User: How does an antibody grip a surface where hydrophobic side chains lie beside charged groups and exposed backbone? The target is a cupin domain-containing protein from Bacillota.

Target sequence: MIAKKEARSYVYVIKGVRRKTLAVGDKGLMSQFLLEEGAVLPLHSHPHEQIGYLQSGEIVLVIGEEEHLLQAGDSWAIPADMPHAARAVKDSAALEVFMPVRQDYLD

Starting antibody Fv: VH: EVQLVESGAEVVKPGASVKMSCKASGYTLTNDYVHWIKQTPGQGLEWIGAIYPKLDTASYTQKFKVKATLTSDKSSSTAYMQLSSLTSEDSAVYFCARALTTEWTMTAYWGQGTSVTVSS VL: DIVMTQSPASLTVSLGQRATISCRASKSKKKYGVTFHHWYQQRPGQPPKLLIYLEDILQSGVPARFNGSGSGTDFTLNIHPVEEEDAATYYCQHQRIVPITFGSGTKLEIK

The predicted pose of the binder on its target:
């Protein structure tokens, strides 16, 4: 199934963070996250496994008790229910695939 | 409506154990951390630890690793904390709490507190 | 562990004036030190109530006279104008992952 870039609009997540759901399959969902420099995605967890890729920018990704500085081109896998957070060092764009599909990200 | 209702006050002897409960309603217990916080007069708030019921995993501060045991019962939507080897320093009000949203960990929903008095 | 230093321990403010409460976190040993800070209000006989989260975002139902600010290790809660109902103890909270640390509290009294 094809999702054109105009199919959905960005949804504000929290100050300095927006997301847009891109492709949706039967087993997973891809979203794009845009983070402004200095923005924080606070500590959270969810039952979905998450695989991400940093398209641009620079972030600090916190998984469990470990901090990881990431540059464009880096990727990560976060197990289901693992606490994680992020801070954007620069304006950043990330792709995130959630498995299974996050129902709360549809619309 | 998210609600956390804690068990009633306890008066116990030194050296004993106490197990208090925190019953959740208005959300699914297994999908969020349950935090436990101790409050003593004049000393403020101390975070004891948290349990993630879905994985049955608990984390504790170093001070409470031996003192406290966190468990949960998913079928009754209840989290528990057991305090062992009680002394007068354990006399306090104990709160359970959970996050503002299921995905965020800012503690916004608090139980009413369980008073524990350890008397000789 | 992070040590939270909250000042003052108590504060008496005239009705309608400004109350200022400060909180300082010790520096993290983690390389980048990603942390989160919140403020709680506790009235006598009640559990704590989330007031401000992520430094400066007001929780739903909190009046605009409450203002949070700061970054890094230094955070400030301002209340202006102070109302009688604001008499309470205020706690800052430092959060990193699971270890959560509260400040020692500031008791606000209105004269």
């Amino acid at each position: 199934m094809i999702a054109k870039k105009e199919a959905r609009s960005y949804v504000y997540v929290i100050k300095g963070v927006r997301r847009k759901t891109l492709a949706v399959g039967d087993k997973g969902l891809m979203s794009q996250f845009l983070l402004e420099e200095g923005a924080v995605l606070p500590l959270h967890s969810h039952p979905h496994e998450q695989i991400g890729y940093l398209q641009s920018g620079e972030i600090v990704l916190v998984i469990g008790e470990e901090e990881h500085l990431l540059q464009a081109g880096d990727s990560w896998a976060i197990p289901a229910d693992m606490p994680h957070a992020a801070r954007a060092v620069k304006d950043s764009a990330a792709l995130e695939v959630f498995m299974p599909v996050r129902q709360d990200y549809l619309d | 409506e998210v609600q956390l209702v804690e068990s009633g006050a306890e008066v116990v002897k030194p050296g004993a154990s106490v197990k208090m409960s925190c019953k959740a309603s208005g959300y699914t217990l297994t999908n969020d951390y349950v935090h436990w916080i101790k409050q003593t007069p004049g000393q403020g708030l101390e975070w004891i630890g948290a349990i993630y019921p879905k994985l049955d995993t608990a984390s504790y501060t170093q001070k409470f690793k031996v003192k406290a045991t966190l468990t949960s019962d998913k079928s009754s939507s209840t989290a528990y904390m057991q305090l062992s080897s009680l002394t007068s320093e354990d006399s306090a009000v104990y709160f359970c709490a959970r996050a503002l949203t299921t995905e965020w960990t800012m503690t916004a929903y608090w139980g009413q507190g369980t008073s524990v008095t350890v008397s000789s | 562990d992070i040590v939270m230093t909250q000042s003052p321990a108590s504060l008496t403010v005239s009705l309608g004036q400004r109350a200022t409460i400060s909180c300082r976190a010790s520096k993290s040993k983690k390389k980048y030190g990603v942390t989160f800070h919140h403020w709680y209000q506790q009235r006598p006989g009640q559990p704590p109530k989330l007031l401000i989260y992520l430094e400066d975002i007001l929780q739903s139902g909190v009046p605009a006279r409450f203002n949070g600010s700061g970054s890094g290790t230094d955070f400030t809660l301002n209340i202006h104008p102070v109302e009688e109902e604001d008499a309470a103890t205020y706690y800052c909270q430092h959060q990193r992952i699971v270890p959560i640390t509260f400040g020692s509290g500031t008791k606000l009294e209105i004269k």

Reply: It must cover the nonpolar patches while finding partners for the polar groups it buries. All structures and binding effects here come from computation, not experiment. Numbering is sequential along each chain, and binder residues are labelled heavy or light.

User: What does swapping light proline 99 to arginine do?

Reply: Predicted binding is much stronger. In CDR-L3, proline has no lasting target contact, whereas arginine forms a salt bridge with target Glu65. Its length and positive charge probably suit this acidic loop. The pose also shifts: heavy Leu55 meets target Met82, and heavy Glu103 loses its bridge to target Arg102. This variant becomes the parent sequence.

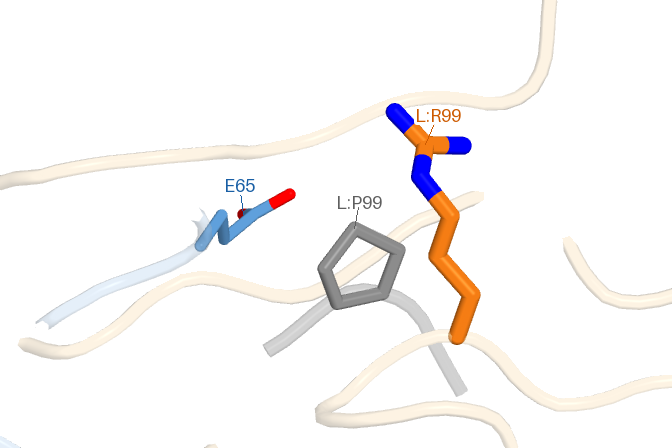
Light proline 99 to arginine beside target Glu65, with the old side chain gray, the new orange and target residues blue. These views use one predicted model apiece and draw its polar contacts as dashes; some don't hold up in repeat predictions, and the text doesn't count them.

User: And light arginine 96 to histidine?

Reply: Predicted binding is essentially unchanged. This CDR-L3 position trades a salt bridge with target Glu67 for a hydrogen bond and packing against it, apparently an even exchange. Arginine stays.

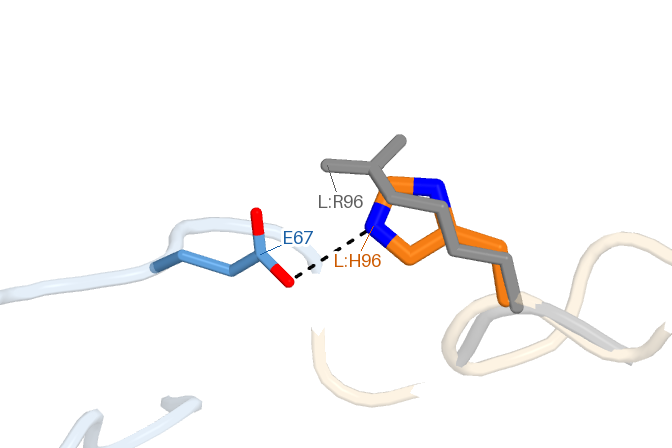
Light arginine 96 to histidine beside target Glu67.

User: What about heavy tyrosine 33 to phenylalanine with light glycine 33 to threonine?

Reply: The modelled interface improves. In CDR-H1, either ring rests against target Leu43 and Pro83. In CDR-L1, threonine keeps glycine's backbone hydrogen bond to target Arg87 and adds packing and a hydrogen bond to target Glu67. That hydroxyl plausibly helps, but neither swap is tested alone. Both enter the parent sequence.

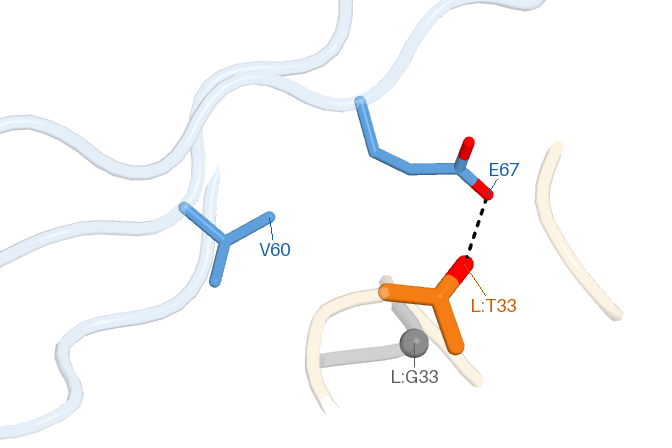
Light glycine 33 to threonine near target Val60 and Glu67.

User: How does heavy threonine 102 to proline fare?

Reply: The modelled interaction gets much weaker, so threonine stays. Either residue only grazes target Ser45, but its CDR-H3 neighbour, heavy Thr101, loses packing on target His44 and its hydrogen bonds to target Ser45. Proline's constrained backbone probably disturbs that neighbour's placement.

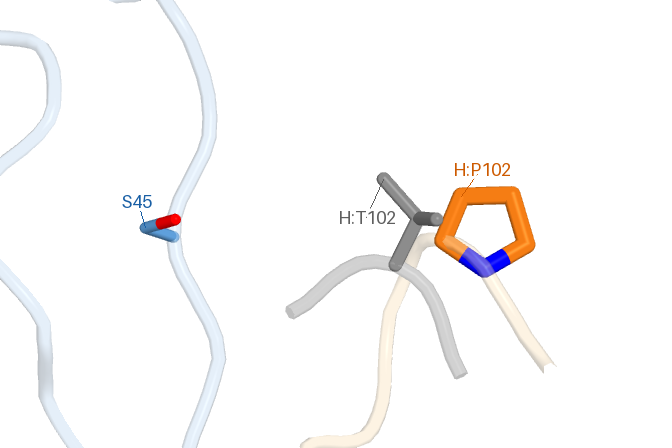
Heavy threonine 102 to proline near target Ser45.

User: Suppose we combine light leucine 54 to threonine and light arginine 96 to leucine?

Reply: The modelled interface deteriorates sharply. In CDR-L2, light Leu54 covers target Ile14 and Pro42 and makes a backbone hydrogen bond to target Lys15; the smaller threonine merely brushes that proline. Light Leu96 cannot form a salt bridge with target Glu67, which also loses contacts with light Lys30 and Thr33. Lost packing and lost charge pairing could both contribute. Neither swap is kept.

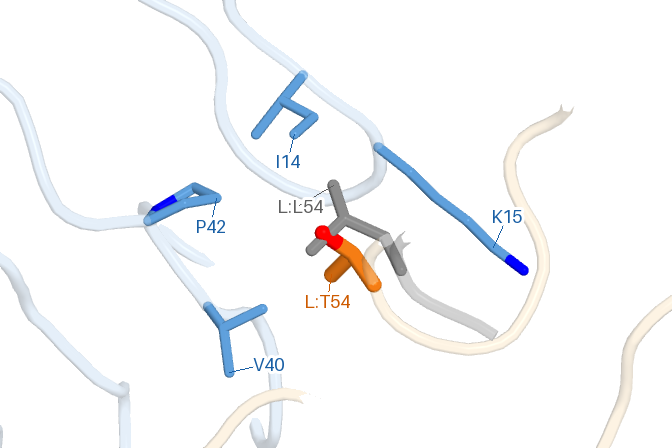
Light leucine 54 to threonine near target Ile14, Lys15, Val40 and Pro42.

User: And heavy threonine 102 to proline with light isoleucine 97 to lysine?

Reply: Predicted binding is weaker. In CDR-L3, lysine gives up packing on target Leu43 but gains a salt bridge and a hydrogen bond with target Glu65. Heavy Thr101 again loses its hold on target His44 and Ser45, making proline the likelier cause. The parent sequence stands.

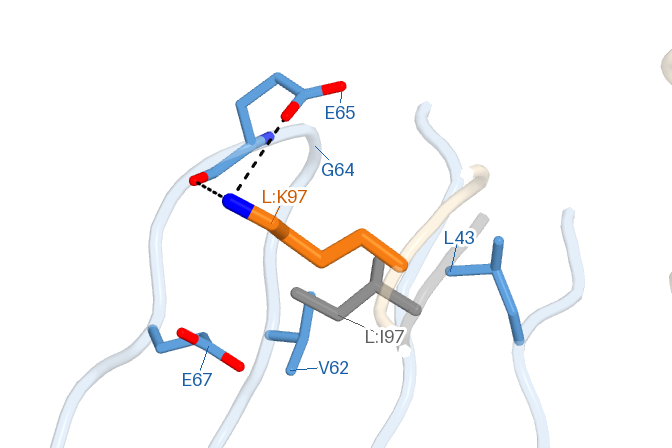
Light isoleucine 97 to lysine near target Leu43, Val62, Glu65 and Glu67.

User: What follows from heavy leucine 55 to asparagine?

Reply: This swap is predicted to weaken binding and is dropped. The CDR-H2 leucine lies against target Met82, while asparagine finds no stable partner. A polar amide seems poorly suited to methionine's nonpolar side chain, though contacts elsewhere also rearrange.

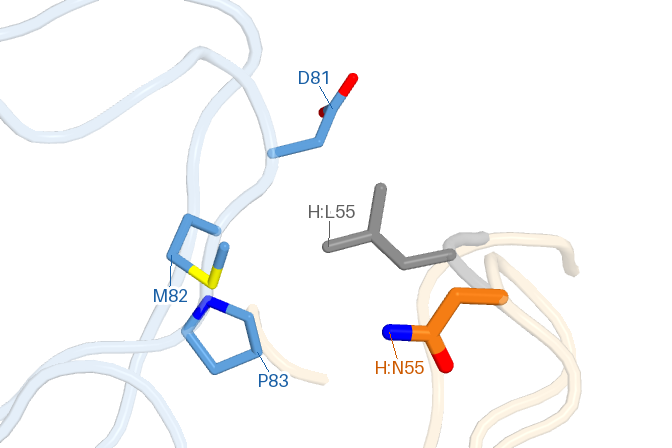
Heavy leucine 55 to asparagine near target Asp81, Met82 and Pro83.

User: How about light arginine 96 to histidine plus light isoleucine 97 to lysine?

Reply: The modelled interaction holds about level. Histidine hydrogen-bonds to target Glu67 in place of the salt bridge, and lysine bonds to the backbone of target Glu65. However, isoleucine's packing on target Leu43 and Val62 disappears, as does the salt bridge from light Arg99. Gains and losses seem to cancel, and neither swap is adopted.

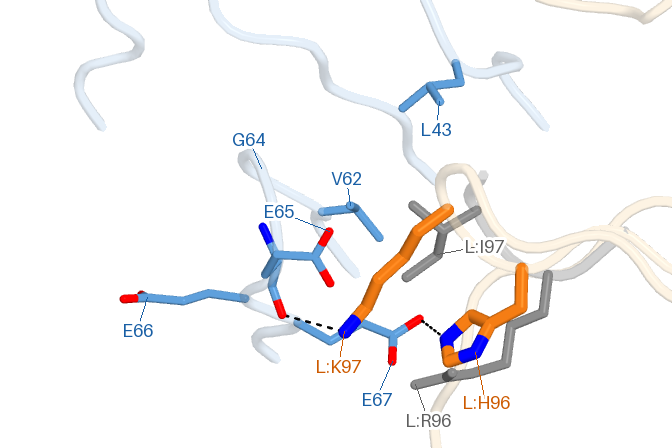
Light arginine 96 to histidine and isoleucine 97 to lysine near target Glu65 and Glu67.

User: And heavy methionine 106 to leucine with light isoleucine 97 to lysine?

Reply: Predicted binding hardly moves. Neither residue at heavy 106, in CDR-H3, steadily touches the target. Lysine bridges to target Glu65 but leaves target Leu43, perhaps offsetting the gain. The parent sequence is retained.

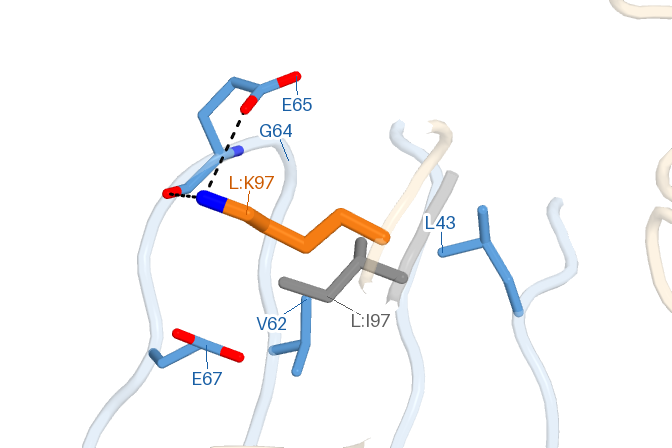
Light isoleucine 97 to lysine beside target Leu43, Glu65 and Glu67.

User: What does light phenylalanine 36 to glutamate do?

Reply: The modelled interface is about as good as before. This CDR-L1 ring touches target Val40 and Pro42, and glutamate keeps only the latter. The contacts don't explain why a charge is tolerated beside these nonpolar residues. Phenylalanine stays.

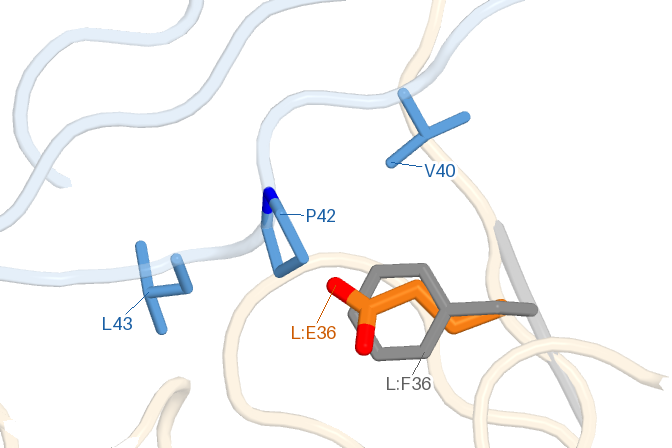
Light phenylalanine 36 to glutamate near target Val40, Pro42 and Leu43.

User: And heavy methionine 106 to leucine alone?

Reply: There is no clear change in predicted binding. One hydrophobic residue replaces another, and neither engages the target consistently, which probably explains the tolerance. Methionine remains.

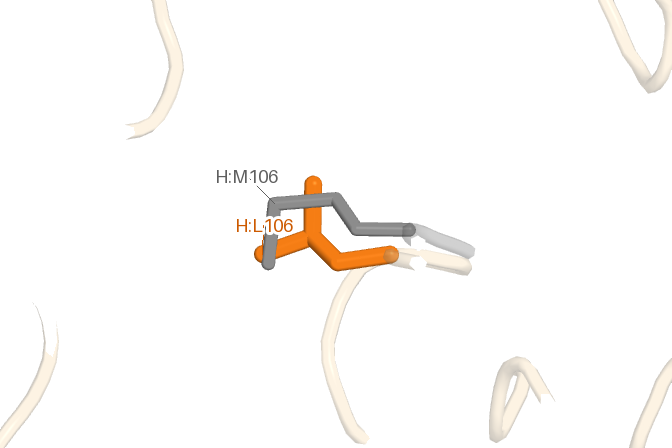
Heavy methionine 106 to leucine, with no target residue close enough to draw.

User: What about light isoleucine 97 to lysine alone?

Reply: Predicted binding stays much the same. Lysine preserves packing on target Val62, Glu65 and Glu67 and adds a salt bridge to that Glu65. It loses target Leu43, however, and light Thr33 loses its hydrogen bond to target Glu67. The new charge pair apparently just covers those costs, and isoleucine stays.

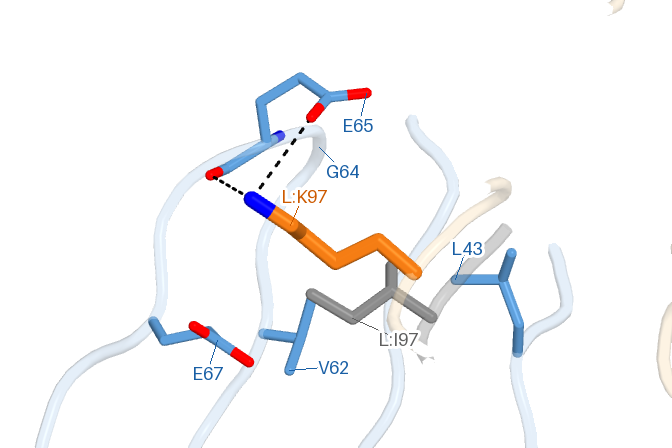
Light isoleucine 97 to lysine among target Leu43, Val62, Glu65 and Glu67.

User: How does heavy threonine 102 to proline fare with heavy methionine 106 to leucine?

Reply: The modelled interaction gets weaker. Threonine's glancing contact with target Ser45 goes, and heavy Thr101 again loses its hydrogen bonds there. Since the leucine swap is neutral alone, proline is probably responsible. Both are left out.

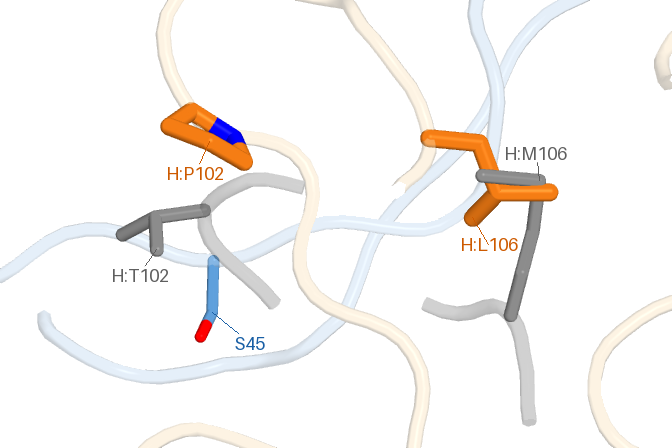
Heavy threonine 102 to proline and methionine 106 to leucine, with target Ser45.

User: And heavy leucine 55 to alanine?

Reply: Predicted binding is weaker, so leucine stays. Alanine is nonpolar but, like asparagine, loses the contact with target Met82. Together these variants suggest that the position needs a hydrophobic side chain with enough reach.

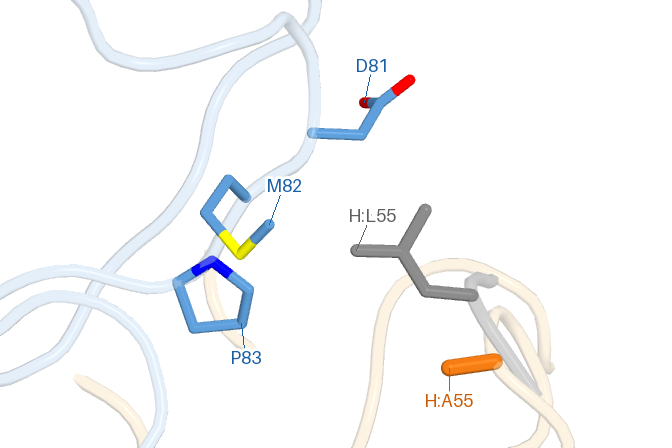
Heavy leucine 55 to alanine near target Asp81, Met82 and Pro83.

User: What about heavy threonine 102 to proline with light threonine 35 to glutamate?

Reply: The modelled interface deteriorates. At light 35, in CDR-L1, either residue only skims target Val40. Heavy Thr101 loses its hydrogen bonds to target Ser45, as in every variant carrying this proline. That implicates proline, while glutamate's own effect remains unknown. Neither is kept.

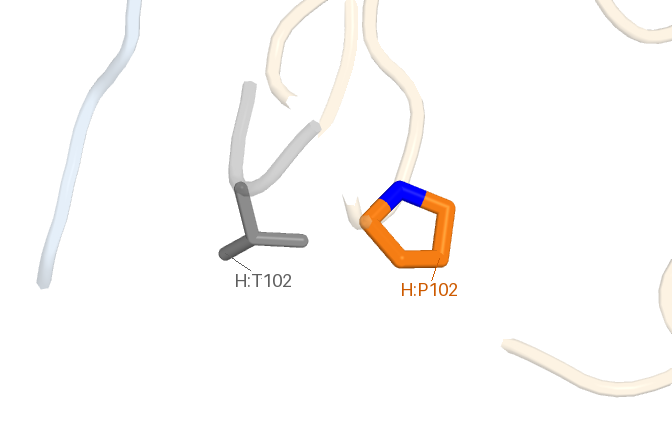
Heavy threonine 102 to proline, with the old binder laid onto the new pose.

User: Which design comes out best overall?

Reply: The one combining light proline 99 to arginine, heavy tyrosine 33 to phenylalanine and light glycine 33 to threonine. Its predicted binding is much stronger than the starting design's, and its interface is modelled with confidence.

Final sequence: VH: EVQLVESGAEVVKPGASVKMSCKASGYTLTNDFVHWIKQTPGQGLEWIGAIYPKLDTASYTQKFKVKATLTSDKSSSTAYMQLSSLTSEDSAVYFCARALTTEWTMTAYWGQGTSVTVSS VL: DIVMTQSPASLTVSLGQRATISCRASKSKKKYTVTFHHWYQQRPGQPPKLLIYLEDILQSGVPARFNGSGSGTDFTLNIHPVEEEDAATYYCQHQRIVRITFGSGTKLEIK

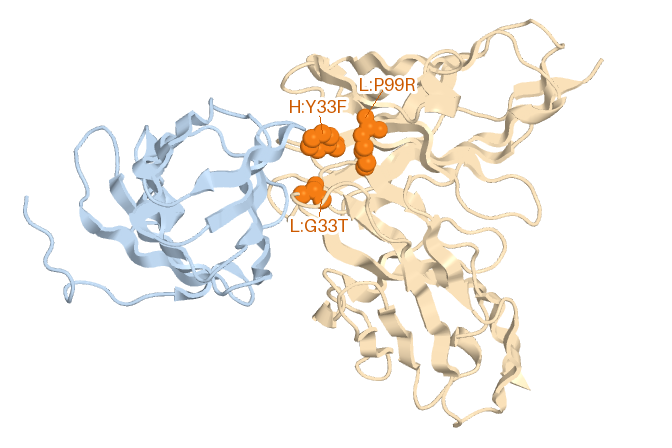
The final complex, with the target pale blue, the binder pale orange and the changed side chains as orange spheres.

User: So what does this target want from a binder?

Reply: The predictions favor positive or hydrogen-bonding partners for its glutamates: light Arg99 for target Glu65, and light Lys30, Thr33 and Arg96 for target Glu67. Histidine also serves at light 96, while extra charge at light 97 brings no clear gain.

They also favor substantial nonpolar side chains, most clearly heavy Leu55 against target Met82. Heavy Phe33 covers target Leu43 and Pro83, while light Leu54 and heavy Trp104 cover target Ile14 and Pro42, although their individual contributions are untested. Heavy Thr101 supplies the hydrogen bonds to target Ser45 that appear worth protecting.

The changes to avoid, on these predictions, are proline at heavy 102, a short or polar residue at heavy 55, and removing both the hydrophobic bulk at light 54 and the polar partner at light 96.